The target is acyl-coenzyme A thioesterase 13 from Carex littledalei: MREELNREQSLSEWAKEGRRWLEASSALGSKIATGGEEVLRALWKGEGGMFNALGLPDLLVSLVENGCARCTLRIPLHLTDENGNWHTGSIAAAIDDVCAAAIVSADGILKISVDFNLSYFSHAKFNEVVEMESRVVEKKGMLTAVVAEVRRKSTGELVAIGRQWMSASKGKKVANSRL

The starting antibody Fv, numbered sequentially along each chain, is: VH: EVQLVESGGGLIQPGGSLRLSCVVSGFDINTFYMSWIRQAPGKGLEWVSVIRTISPNTYADSVKGRFTISRDSSQNTLYLQMNSLRAEDTAVYYCARGPGAFDAWGQGTLVTVSS VL: DIQMTQSPSPLSASVGDRVTITCQASQDIGDDLNWYQQKPGKAPKLLIHDADKLEAGVPSRFSGSGSGTDFTFTISSLQPEDIATYYCQQHNGDTRTFGGGTKVEIK

Predicted structure:
């Protein structure tokens, strides 16, 4: 009874921490969208470098708990390529962020990517809305497997699929892995 | 051509159970979000549930804990398991494709719950 | 849950009239609002998704507008085949909610 209650409290706090992870990325993305090059240069000097500059503005987070995360993103201009398509590197970073939230909600710690597999199926454009979902699917020793899907919110059309194996990073605060 | 065909409706007593099926063709059910939507006779539309591909399914509060959405990829079929049925569950049940906008619908199957 | 309020209901109009139906959300849903047409004994048909995007094959006399909490559906010139019940539906977040419906009738 007491041990089960303590586990429930830990899972609840881990879910909140995973949500804060995504909210921090959203706040960072919003600062970049409004602050321009000056903000980007300041962030580049911090840990994570240009990866932090790929923050996901204005996320609507609908689920972060028990090894799952779900959120929506309206694709901002600064994350698109010259054709107005959401850049494939930015998609990879977004998948990594959402996977990290799922892992934090399950394990209470951040982990780093040791294997990252991506498949791209369609483009999403500036100002379109996508839904991103991730789930922890397996744990083996220090490794955790996470899968993710990115879909157009309105139609459900698949944009990308990601799979990662992630490992604990000892003694170090780790930014999201990227591909 | 996209087609959705519901079946399994009928008359059932309150407290009973029923499983609805929706056989789809023209697309792979495993790659799309699918929903059940119901309409009580003479009433409006009510969304019931959506099945997702990797995260937990979502249910309307009125059916949460009693209904279970599922699918069988090999048969390209969506299911709705309805338990602890109540009179207010009486409706035509539609299956529909889509996460947010429902761009394809079946013709519906009638479920009647009466004592 | 996000509640959707449709008005008017019902609505009577003459052939050729401009028909306007409004839908109000209980909170900001951006442009996550769809419109459906349902004729008696038939399944609903999606007409407009995401506030103002017309589905393929839908006549241009149908249009939608709005964002946030207030949305409008318009038939620019009512035709006899447009007699139906019209529903709005939000898809912001995890749940979906339909409006109560607006039955459009000919005077």
């Amino acid at each position: 009874m007491r041990e089960e209650l303590n586990r429930e409290q830990s899972l609840s706090e881990w879910a909140k921490e995973g949500r804060r992870w995504l909210e921090a990325s959203s706040a960072l993305g919003s600062k970049i969208a409004t602050g321009g090059e000056e903000v980007l240069r300041a962030l580049w000097k911090g840990e994570g470098g240009m990866f932090n500059a790929l923050g996901l503005p204005d996320l609507l987070v609908s689920l972060v708990e028990n090894g799952c995360a779900r959120c929506t993103l309206r694709i901002p201009l600064h994350l698109t390529d010259e054709n107005g398509n959401w850049h494939t590197g930015s998609i990879a970073a977004a998948i990594d962020d959402v996977c990290a939230a799922a892992i934090v909600s399950a394990d209470g710690i951040l982990k780093i990517s040791v294997d990252f597999n991506l498949s791209y199926f369609s483009h999403a454009k500036f100002n379109e809305v996508v839904e991103m979902e991730s789930r922890v699917v397996e744990k083996k020793g220090m490794l955790t497997a996470v899968v993710a899907e990115v879909r157009r919110k309105s139609t459900g059309e698949l944009v990308a699929i990601g799979r990662q194996w992630m490992s604990a990073s000892k003694g170090k605060k780790v930014a999201n892995s990227r591909l | 051509e996209v087609q959705l065909v519901e079946s399994g409706g009928g008359l059932i007593q309150p407290g009973g159970s029923l499983r609805l099926s929706c056989v789809v063709s023209g697309f792979d059910i495993n790659t799309f979000y699918m929903s059940w939507i119901r309409q009580a006779p003479g009433k409006g539309l009510e969304w019931v549930s959506v099945i997702r591909t990797i995260s937990p399914n979502t249910y309307a509060d009125s059916v949460k804990g009693r209904f279970t959405i599922s699918r069988d990829s090999s048969q390209n079929t969506l299911y709705l398991q309805m338990n602890s049925l109540r009179a207010e569950d009486t409706a035509v049940y539609y299956c529909a494709r889509g996460p947010g906008a429902f761009d394809a619908w079946g013709q519906g199957t009638l479920v009647t719950v009466s004592s | 849950d996000i509640q959707m309020t449709q008005s008017p209901s019902p609505l009577s109009a003459s052939v050729g009239d401009r028909v306007t139906i409004t839908c109000q959300a209980s909170q900001d849903i951006g442009d996550d609002l769809n419109w459906y047409q349902q004729k008696p004994g038939k399944a609903p048909k999606l007409l407009i998704h995401d506030a103002d995007k017309l589905e393929a094959g839908v006549p241009s006399r149908f249009s939608g507008s709005g964002s946030g909490t207030d949305f409008t559906f318009t038939i620019s010139s009512l035709q006899p085949e447009d007699i139906a019940t019209y529903y709005c539906q939000q898809h912001n977040g995890d749940t979906r909610t339909f409006g109560g419906g607006t039955k459009v009738e000919i005077k």

All structures and binding effects here are model predictions, and experiments might show something different.

The first mutant changes heavy Tyr33 to Lys, heavy Arg52 to Lys, heavy Ile54 to Asn and light His91 to Trp. Tyr33 and Arg52 bond with target Glu131 and Glu133, Ile54 lies against target strands around Val147, and His91 hydrogen-bonds to target Lys153. The predicted effect is strongly negative. The model cannot place this antibody reliably. Disturbing so many anchors together may be the cause, but no single edit can be blamed.

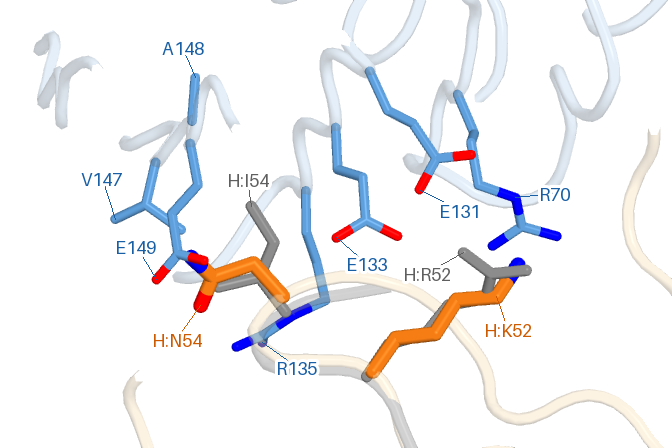
Heavy Ile54 to Asn and Arg52 to Lys, overlaid on the starting pose near target Glu131, Glu133 and Val147, with old side chains gray, new ones orange and target residues blue. In every panel, a dashed line is a polar contact in that particular model; the description keeps to bonds found in a majority of the models.

Consider heavy Arg52 to Tyr alone, in CDR-H2. The arginine forms salt bridges with target Glu131 and Glu133 but also presses against the like-charged target Arg70. Here the predicted effect is positive, and the mutant becomes the baseline. Tyrosine rests on Arg70 and Glu133, while heavy Thr53 gains a hydrogen bond to Glu133. A neutral ring plausibly suits this patch of mixed charge.

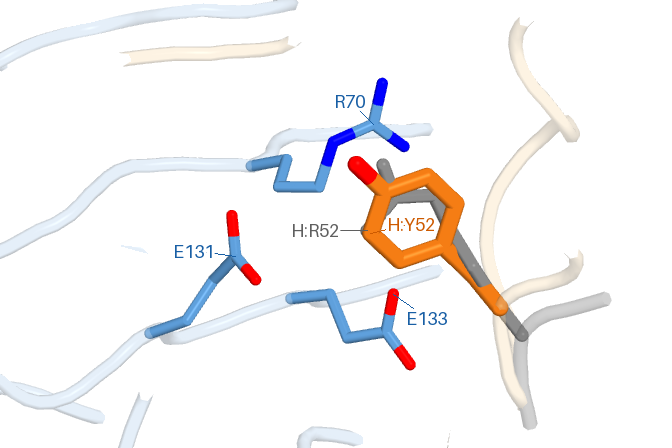
Heavy Arg52 to Tyr, with target Arg70, Glu131 and Glu133.

In the same loop, heavy Ser55 hydrogen-bonds to target Arg70 and Glu133. Changing Ser55 to Thr has a positive predicted effect, so the edit joins the baseline. Threonine keeps those bonds and adds a backbone bond to Glu133. Its branched side chain may steady the loop while preserving the hydroxyl.

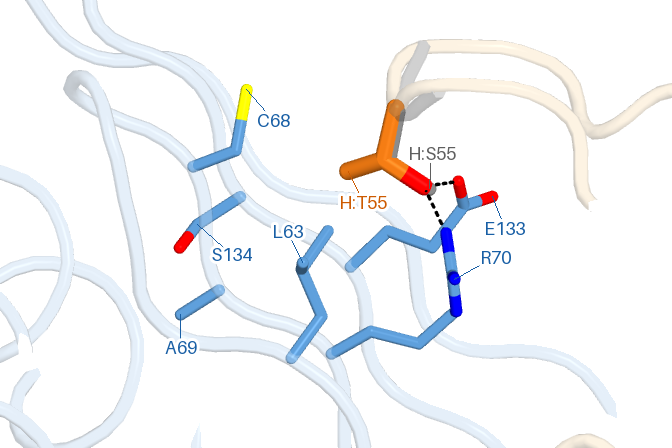
Heavy Ser55 to Thr, with target Cys68, Arg70 and Glu133.

Next comes light Asp94 to Leu, in CDR-L3. The aspartate hydrogen-bonds to target Ser62 and pairs with target Arg70, though it sits near target Glu131. The predicted effect is sharply negative. Leucine merely leans on Ser62, and heavy Pro99, heavy Gly100 and light Gly93 lose contacts with target Lys153. A bulky hydrophobic group probably fits this polar site poorly and unsettles the nearby loops.

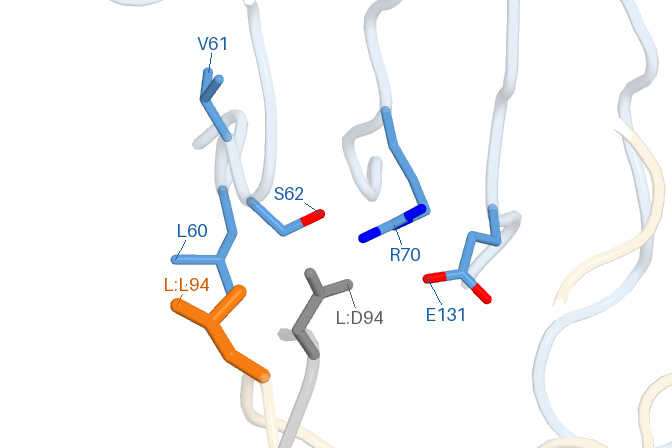
Light Asp94 to Leu, with target Ser62, Arg70 and Glu131.

Heavy Phe32, in CDR-H1, only grazes target Thr155. With Phe32 to Lys, the predicted effect is neutral and the baseline stands. Lysine finds no lasting partner, which suggests that the ring contributes little to the interface.

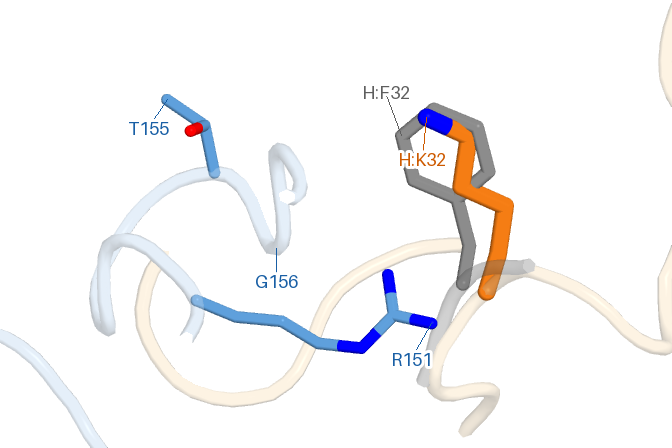
Heavy Phe32 to Lys, with target Arg151, Thr155 and Gly156.

Another mutant pairs heavy Thr31 to Phe with heavy Tyr33 to Trp. Thr31 bonds through its backbone to target Arg151, while Tyr33 touches target Glu131, Glu133 and Arg151. A large negative effect is predicted. Both positions keep their contacts, although heavy Gly100 loses its backbone bond to target Lys153. Extra bulk may strain the fit, but the contacts hardly explain so large a drop.

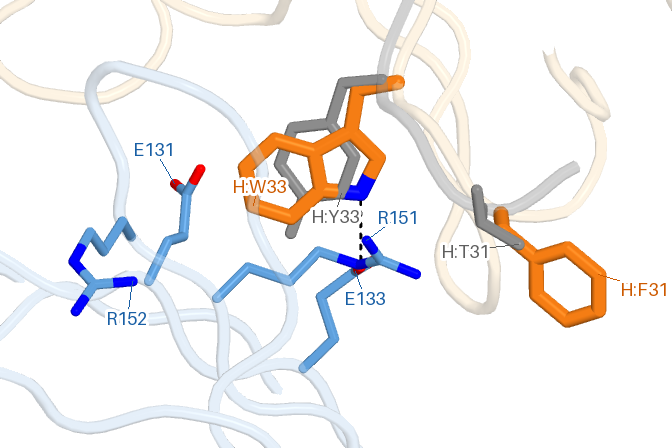
Heavy Tyr33 to Trp and Thr31 to Phe, with target Glu131, Glu133 and Arg151.

Now combine heavy Tyr33 to Phe, heavy Thr53 to Ser, light Asn92 to Phe and light Arg96 to Leu. Tyr33 and Thr53 hydrogen-bond to target Glu133, and Thr53 also to target Glu149. Asn92 brushes target Leu60 and Lys153, and Arg96 lies near that lysine's like charge. The predicted effect is strongly negative. Phe92 gains packing on Leu60, but Phe33 cannot bond to Glu133, and heavy Pro99 slips off the target loop running from Lys153 to Gly156. Either loss could matter, and the edits cannot be separated.

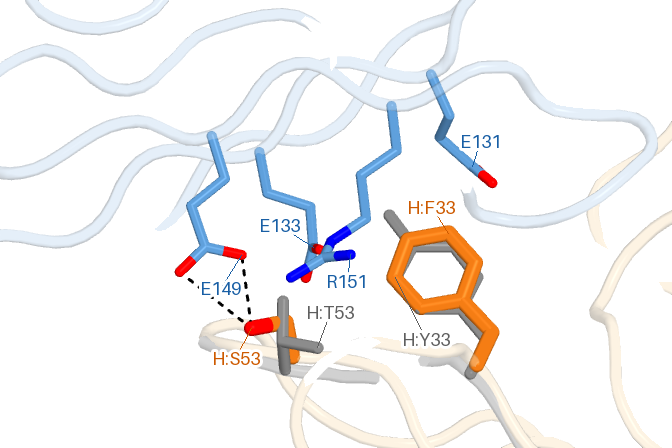
Heavy Tyr33 to Phe and Thr53 to Ser, with target Glu131, Glu133 and Glu149.

The following mutant takes heavy Thr55 to His and light Gly93 to Tyr. Thr55 links target Arg70 and Glu133, and the Gly93 backbone bonds to target Lys153. Again the predicted effect is heavily negative, and no dependable binding arrangement emerges. Each edit puts a ring in place of a small residue, so crowding at either site is plausible.

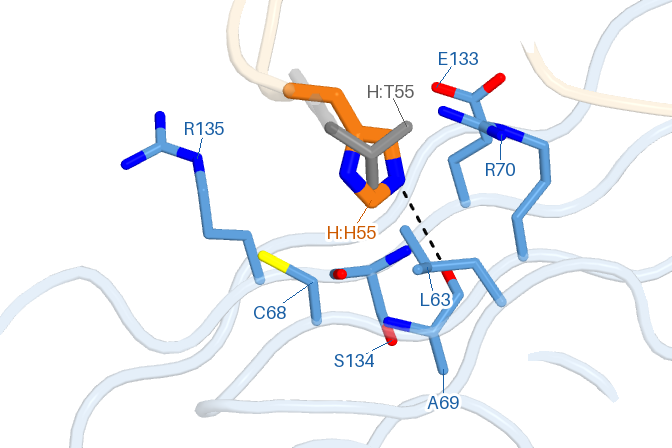
Heavy Thr55 to His, with target Cys68, Arg70 and Glu133.

Take heavy Ile54 to Leu together with light Asp32 to Glu. Ile54 covers target Glu133, Ser134 and Val147 through Glu149, and Asp32 currently pairs with target Arg74. The predicted effect is positive, and both edits enter the baseline. Leucine adds a backbone bond to Glu133 and packing on target Arg135. The longer Glu32 touches target Val129 and forms a salt bridge with target Lys153. Either edit may refine the fit by changing shape while keeping the chemistry.

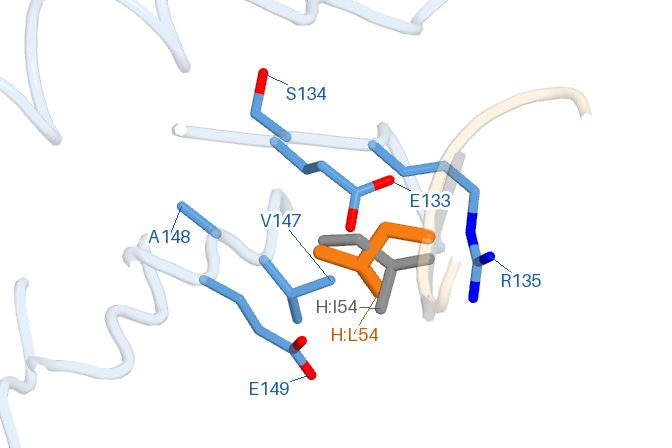
Heavy Ile54 to Leu, with target Glu133, Arg135, Val147 and Glu149.

The next edits are heavy Tyr52 to Arg, heavy Thr53 to Asn, heavy Leu54 to Ala and light Arg96 to Leu. The heavy residues span target Arg70, Glu133 and the strand from Val147 to Glu149, while Arg96 sits near target Lys153. The predicted effect proves strongly negative. Arg52 regains its salt bridges, but alanine no longer reaches the Val147 strand, and heavy Thr55 loses its backbone bond to Glu133. Lost hydrophobic packing is a likely contributor, though it is not tested alone.

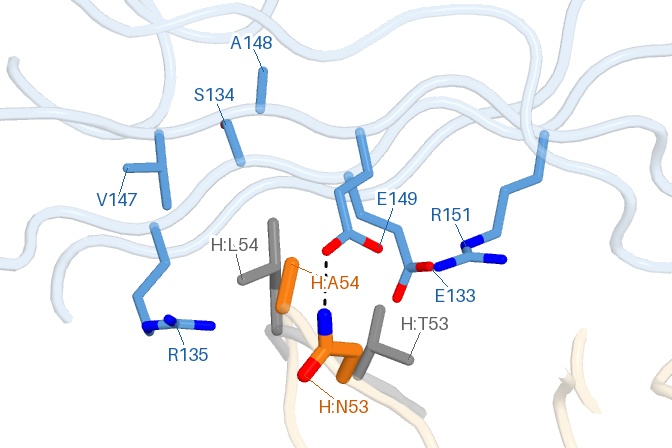
Heavy Leu54 to Ala and Thr53 to Asn, with target Glu133, Val147 and Glu149.

Now try heavy Phe32 to Met, heavy Thr53 to Ser, heavy Pro99 to Gly and light His91 to Tyr. Phe32 has no stable partner, and Thr53 bonds to target Glu133 and Glu149. Pro99, in CDR-H3, rests on target Thr155 and Gly156, and His91 on target Lys153 and Ser154. Together they have a positive predicted effect and are carried into the baseline. Met32 reaches target Glu157, Ser53 keeps both partners, Gly99 bonds backbone to backbone with Ser154, and Tyr91 retains the packing. Heavy Tyr33 shifts from Glu133 toward target Glu131, Lys153 and Thr155. A closer fit to the target loop may explain the gain, with the credit belonging to the group.

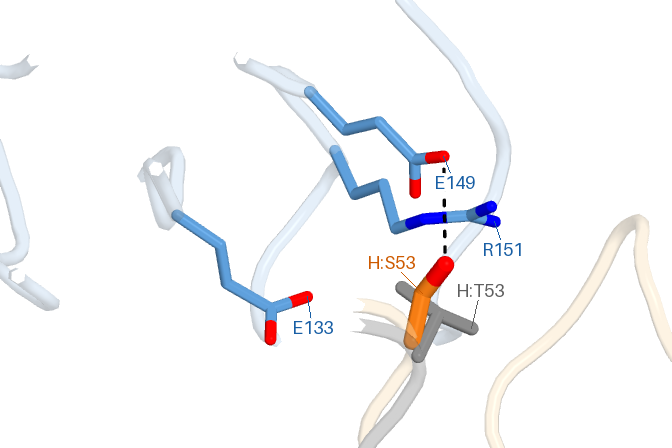
Heavy Thr53 to Ser, with target Glu133, Glu149 and Arg151.

Heavy Ser53 to Asn and heavy Gly99 to Tyr replace residues that bond to target Glu133 and Glu149, and to target Ser154, respectively. The predicted effect is negative. Asn53 holds only Glu149, Tyr99 loses the backbone bond, and light Asp94 releases target Ser62 and Arg70. Larger side chains may prevent a close approach.

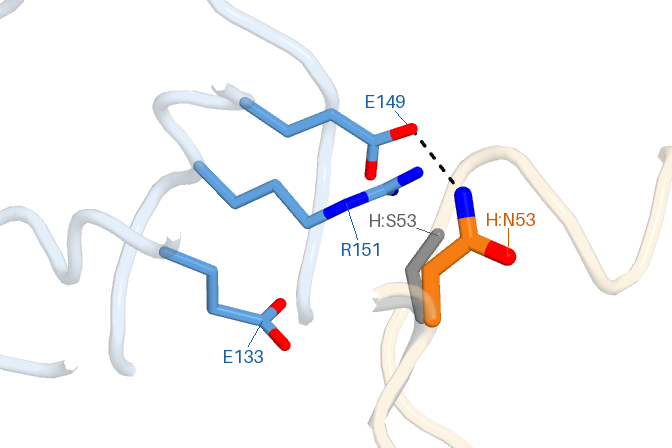
Heavy Ser53 to Asn, with target Glu133, Glu149 and Arg151.

Another combination is heavy Gly99 to Asp, heavy Asp103 to Phe, light Asp31 to Phe and light Asp94 to Ser. Gly99 bonds to target Ser154, Asp103 skims target Thr155, and Asp31 and Asp94 pair with target Arg74 and Arg70. This too gives a negative predicted effect. The phenylalanines find packing partners, but those salt bridges and the Ser154 bond disappear. Asp99 sits near the like-charged target Glu131, and light Glu32 and Tyr91 lose bonds to target Lys153. A weakened hold on that loop may be responsible.

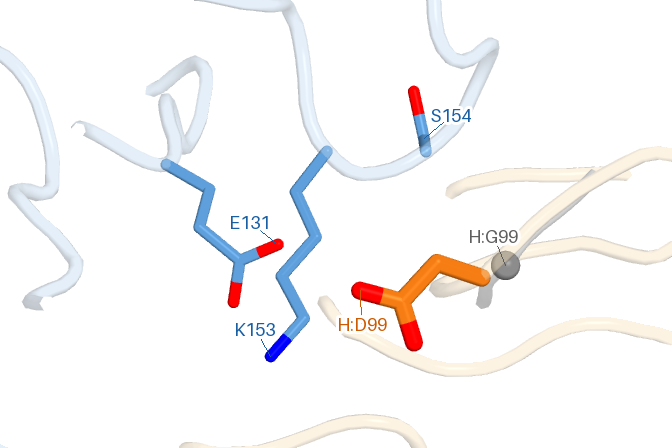
Heavy Gly99 to Asp, with target Glu131, Lys153 and Ser154.

Heavy Tyr52 to Arg now accompanies light Asp31 to Ile. The tyrosine lies across target Arg70, Glu131 and Glu133, and the aspartate pairs with target Arg74. The predicted effect is neutral, leaving the baseline in place. Arg52 forms a salt bridge with Glu131 but again neighbors Arg70, while Ile31 packs against Arg74 and target Val129. The edits may offset each other, or both may be tolerated in this setting.

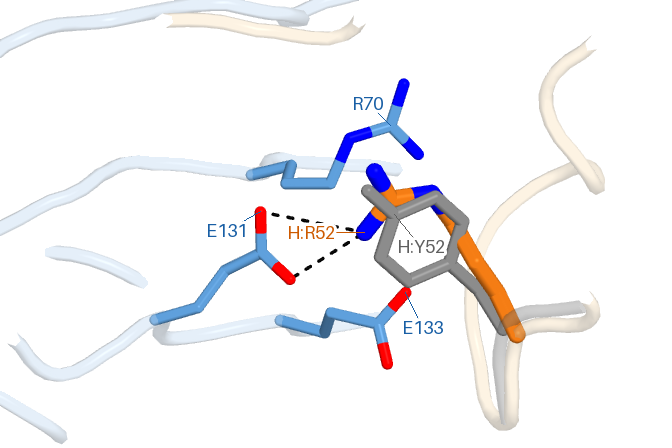
Heavy Tyr52 to Arg, with target Arg70, Glu131 and Glu133.

Pair the same heavy Tyr52 to Arg edit with heavy Tyr33 to Leu. Tyr33 hydrogen-bonds to target Glu131 and Thr155 and touches target Arg151, Lys153 and Gly156. This time the predicted effect is negative. Leucine retains only Arg151 and Gly156, and heavy Ser53 and Thr55 lose backbone bonds to target Glu133. Comparison with the previous mutant points toward the loss of Tyr33, although the light-chain difference leaves some doubt.

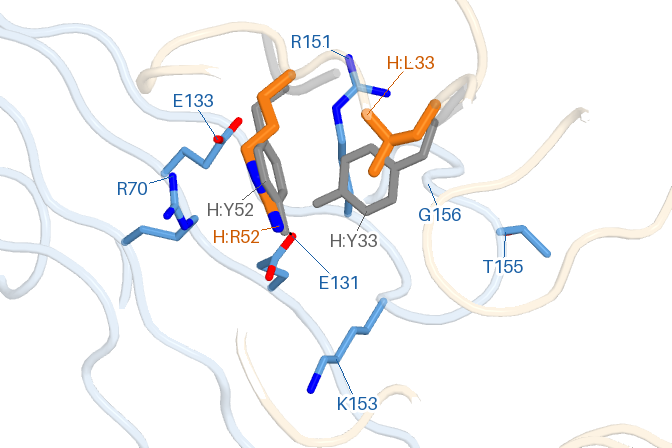
Heavy Tyr33 to Leu and Tyr52 to Arg, with target Arg70, Glu131, Arg151 and Thr155.

Consider heavy Ser53 to Gly, heavy Leu54 to Trp, heavy Gly99 to Ile and light Asp31 to Tyr. The old residues engage target Glu149, the Val147 strand, Ser154 and Arg74, respectively. The model predicts a large negative effect. Tryptophan reaches target Val137 and bonds to Glu149, but Gly53 loses Glu149, Ile99 loses Ser154 and Tyr31 makes only glancing contact. Heavy Tyr33 also lets go of target Glu131 and Lys153. Added bulk may be displacing the antibody from the target loop.

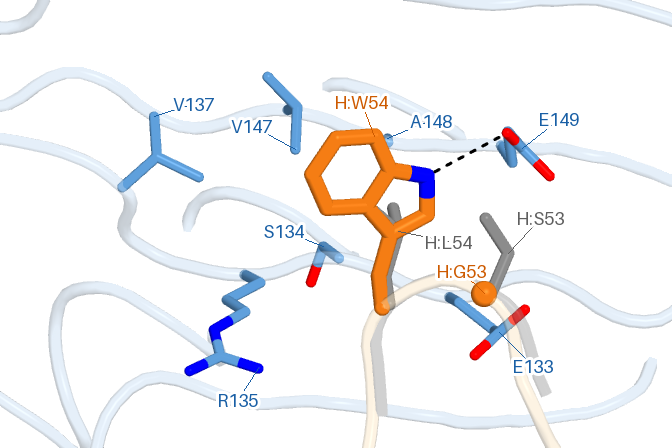
Heavy Leu54 to Trp and Ser53 to Gly, with target Arg135, Val137, Val147 and Glu149.

Light Asp94 to Ser, on its own, replaces the side chain that bonds to target Ser62 and Arg70 while lying near target Glu131. The predicted effect is neutral, and the edit is not kept. Serine scarcely meets Ser62, and light Glu32 gains a salt bridge with target Arg74. The Arg70 salt bridge thus seems dispensable, so leucine's earlier penalty more likely reflects its bulk or hydrophobicity.

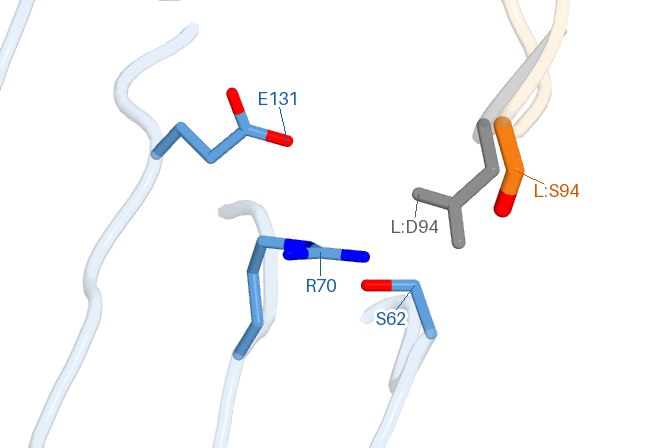
Light Asp94 to Ser, with target Ser62, Arg70 and Glu131.

The best design overall carries heavy Met32, Tyr52, Ser53, Leu54, Thr55 and Gly99, with light Glu32 and Tyr91. Its interface is modelled with confidence, and it is predicted to be far better than the start: VH: EVQLVESGGGLIQPGGSLRLSCVVSGFDINTMYMSWIRQAPGKGLEWVSVIYSLTPNTYADSVKGRFTISRDSSQNTLYLQMNSLRAEDTAVYYCARGGGAFDAWGQGTLVTVSS VL: DIQMTQSPSPLSASVGDRVTITCQASQDIGDELNWYQQKPGKAPKLLIHDADKLEAGVPSRFSGSGSGTDFTFTISSLQPEDIATYYCQQYNGDTRTFGGGTKVEIK

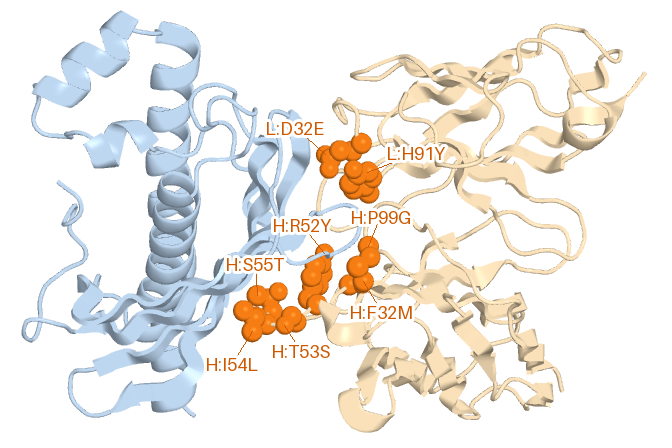
The whole final complex, with the target pale blue, the binder pale orange and side chains that differ from the start as orange spheres.

The predictions favor a binder that holds two parts of this target. On the strands bearing Arg70, Glu133 and Val147 through Glu149, they favor small hydroxyl residues at heavy 53 and 55 and a medium-sized hydrophobic residue at heavy 54. At heavy 52, tyrosine is preferred, though arginine can be tolerated. On the target loop from Lys153 to Glu157, they favor tyrosine at heavy 33, glycine at heavy 99 for close backbone bonding, and light Glu32 and Tyr91 against Lys153. Several of these preferences rest on combined edits.

The salt bridges from light 31 and 94 appear optional, but light 94 seems best kept small and polar. The predictions argue against leucine there, and more tentatively against replacing heavy Tyr33, putting alanine or tryptophan at heavy 54, or adding bulk at heavy 55 and 99.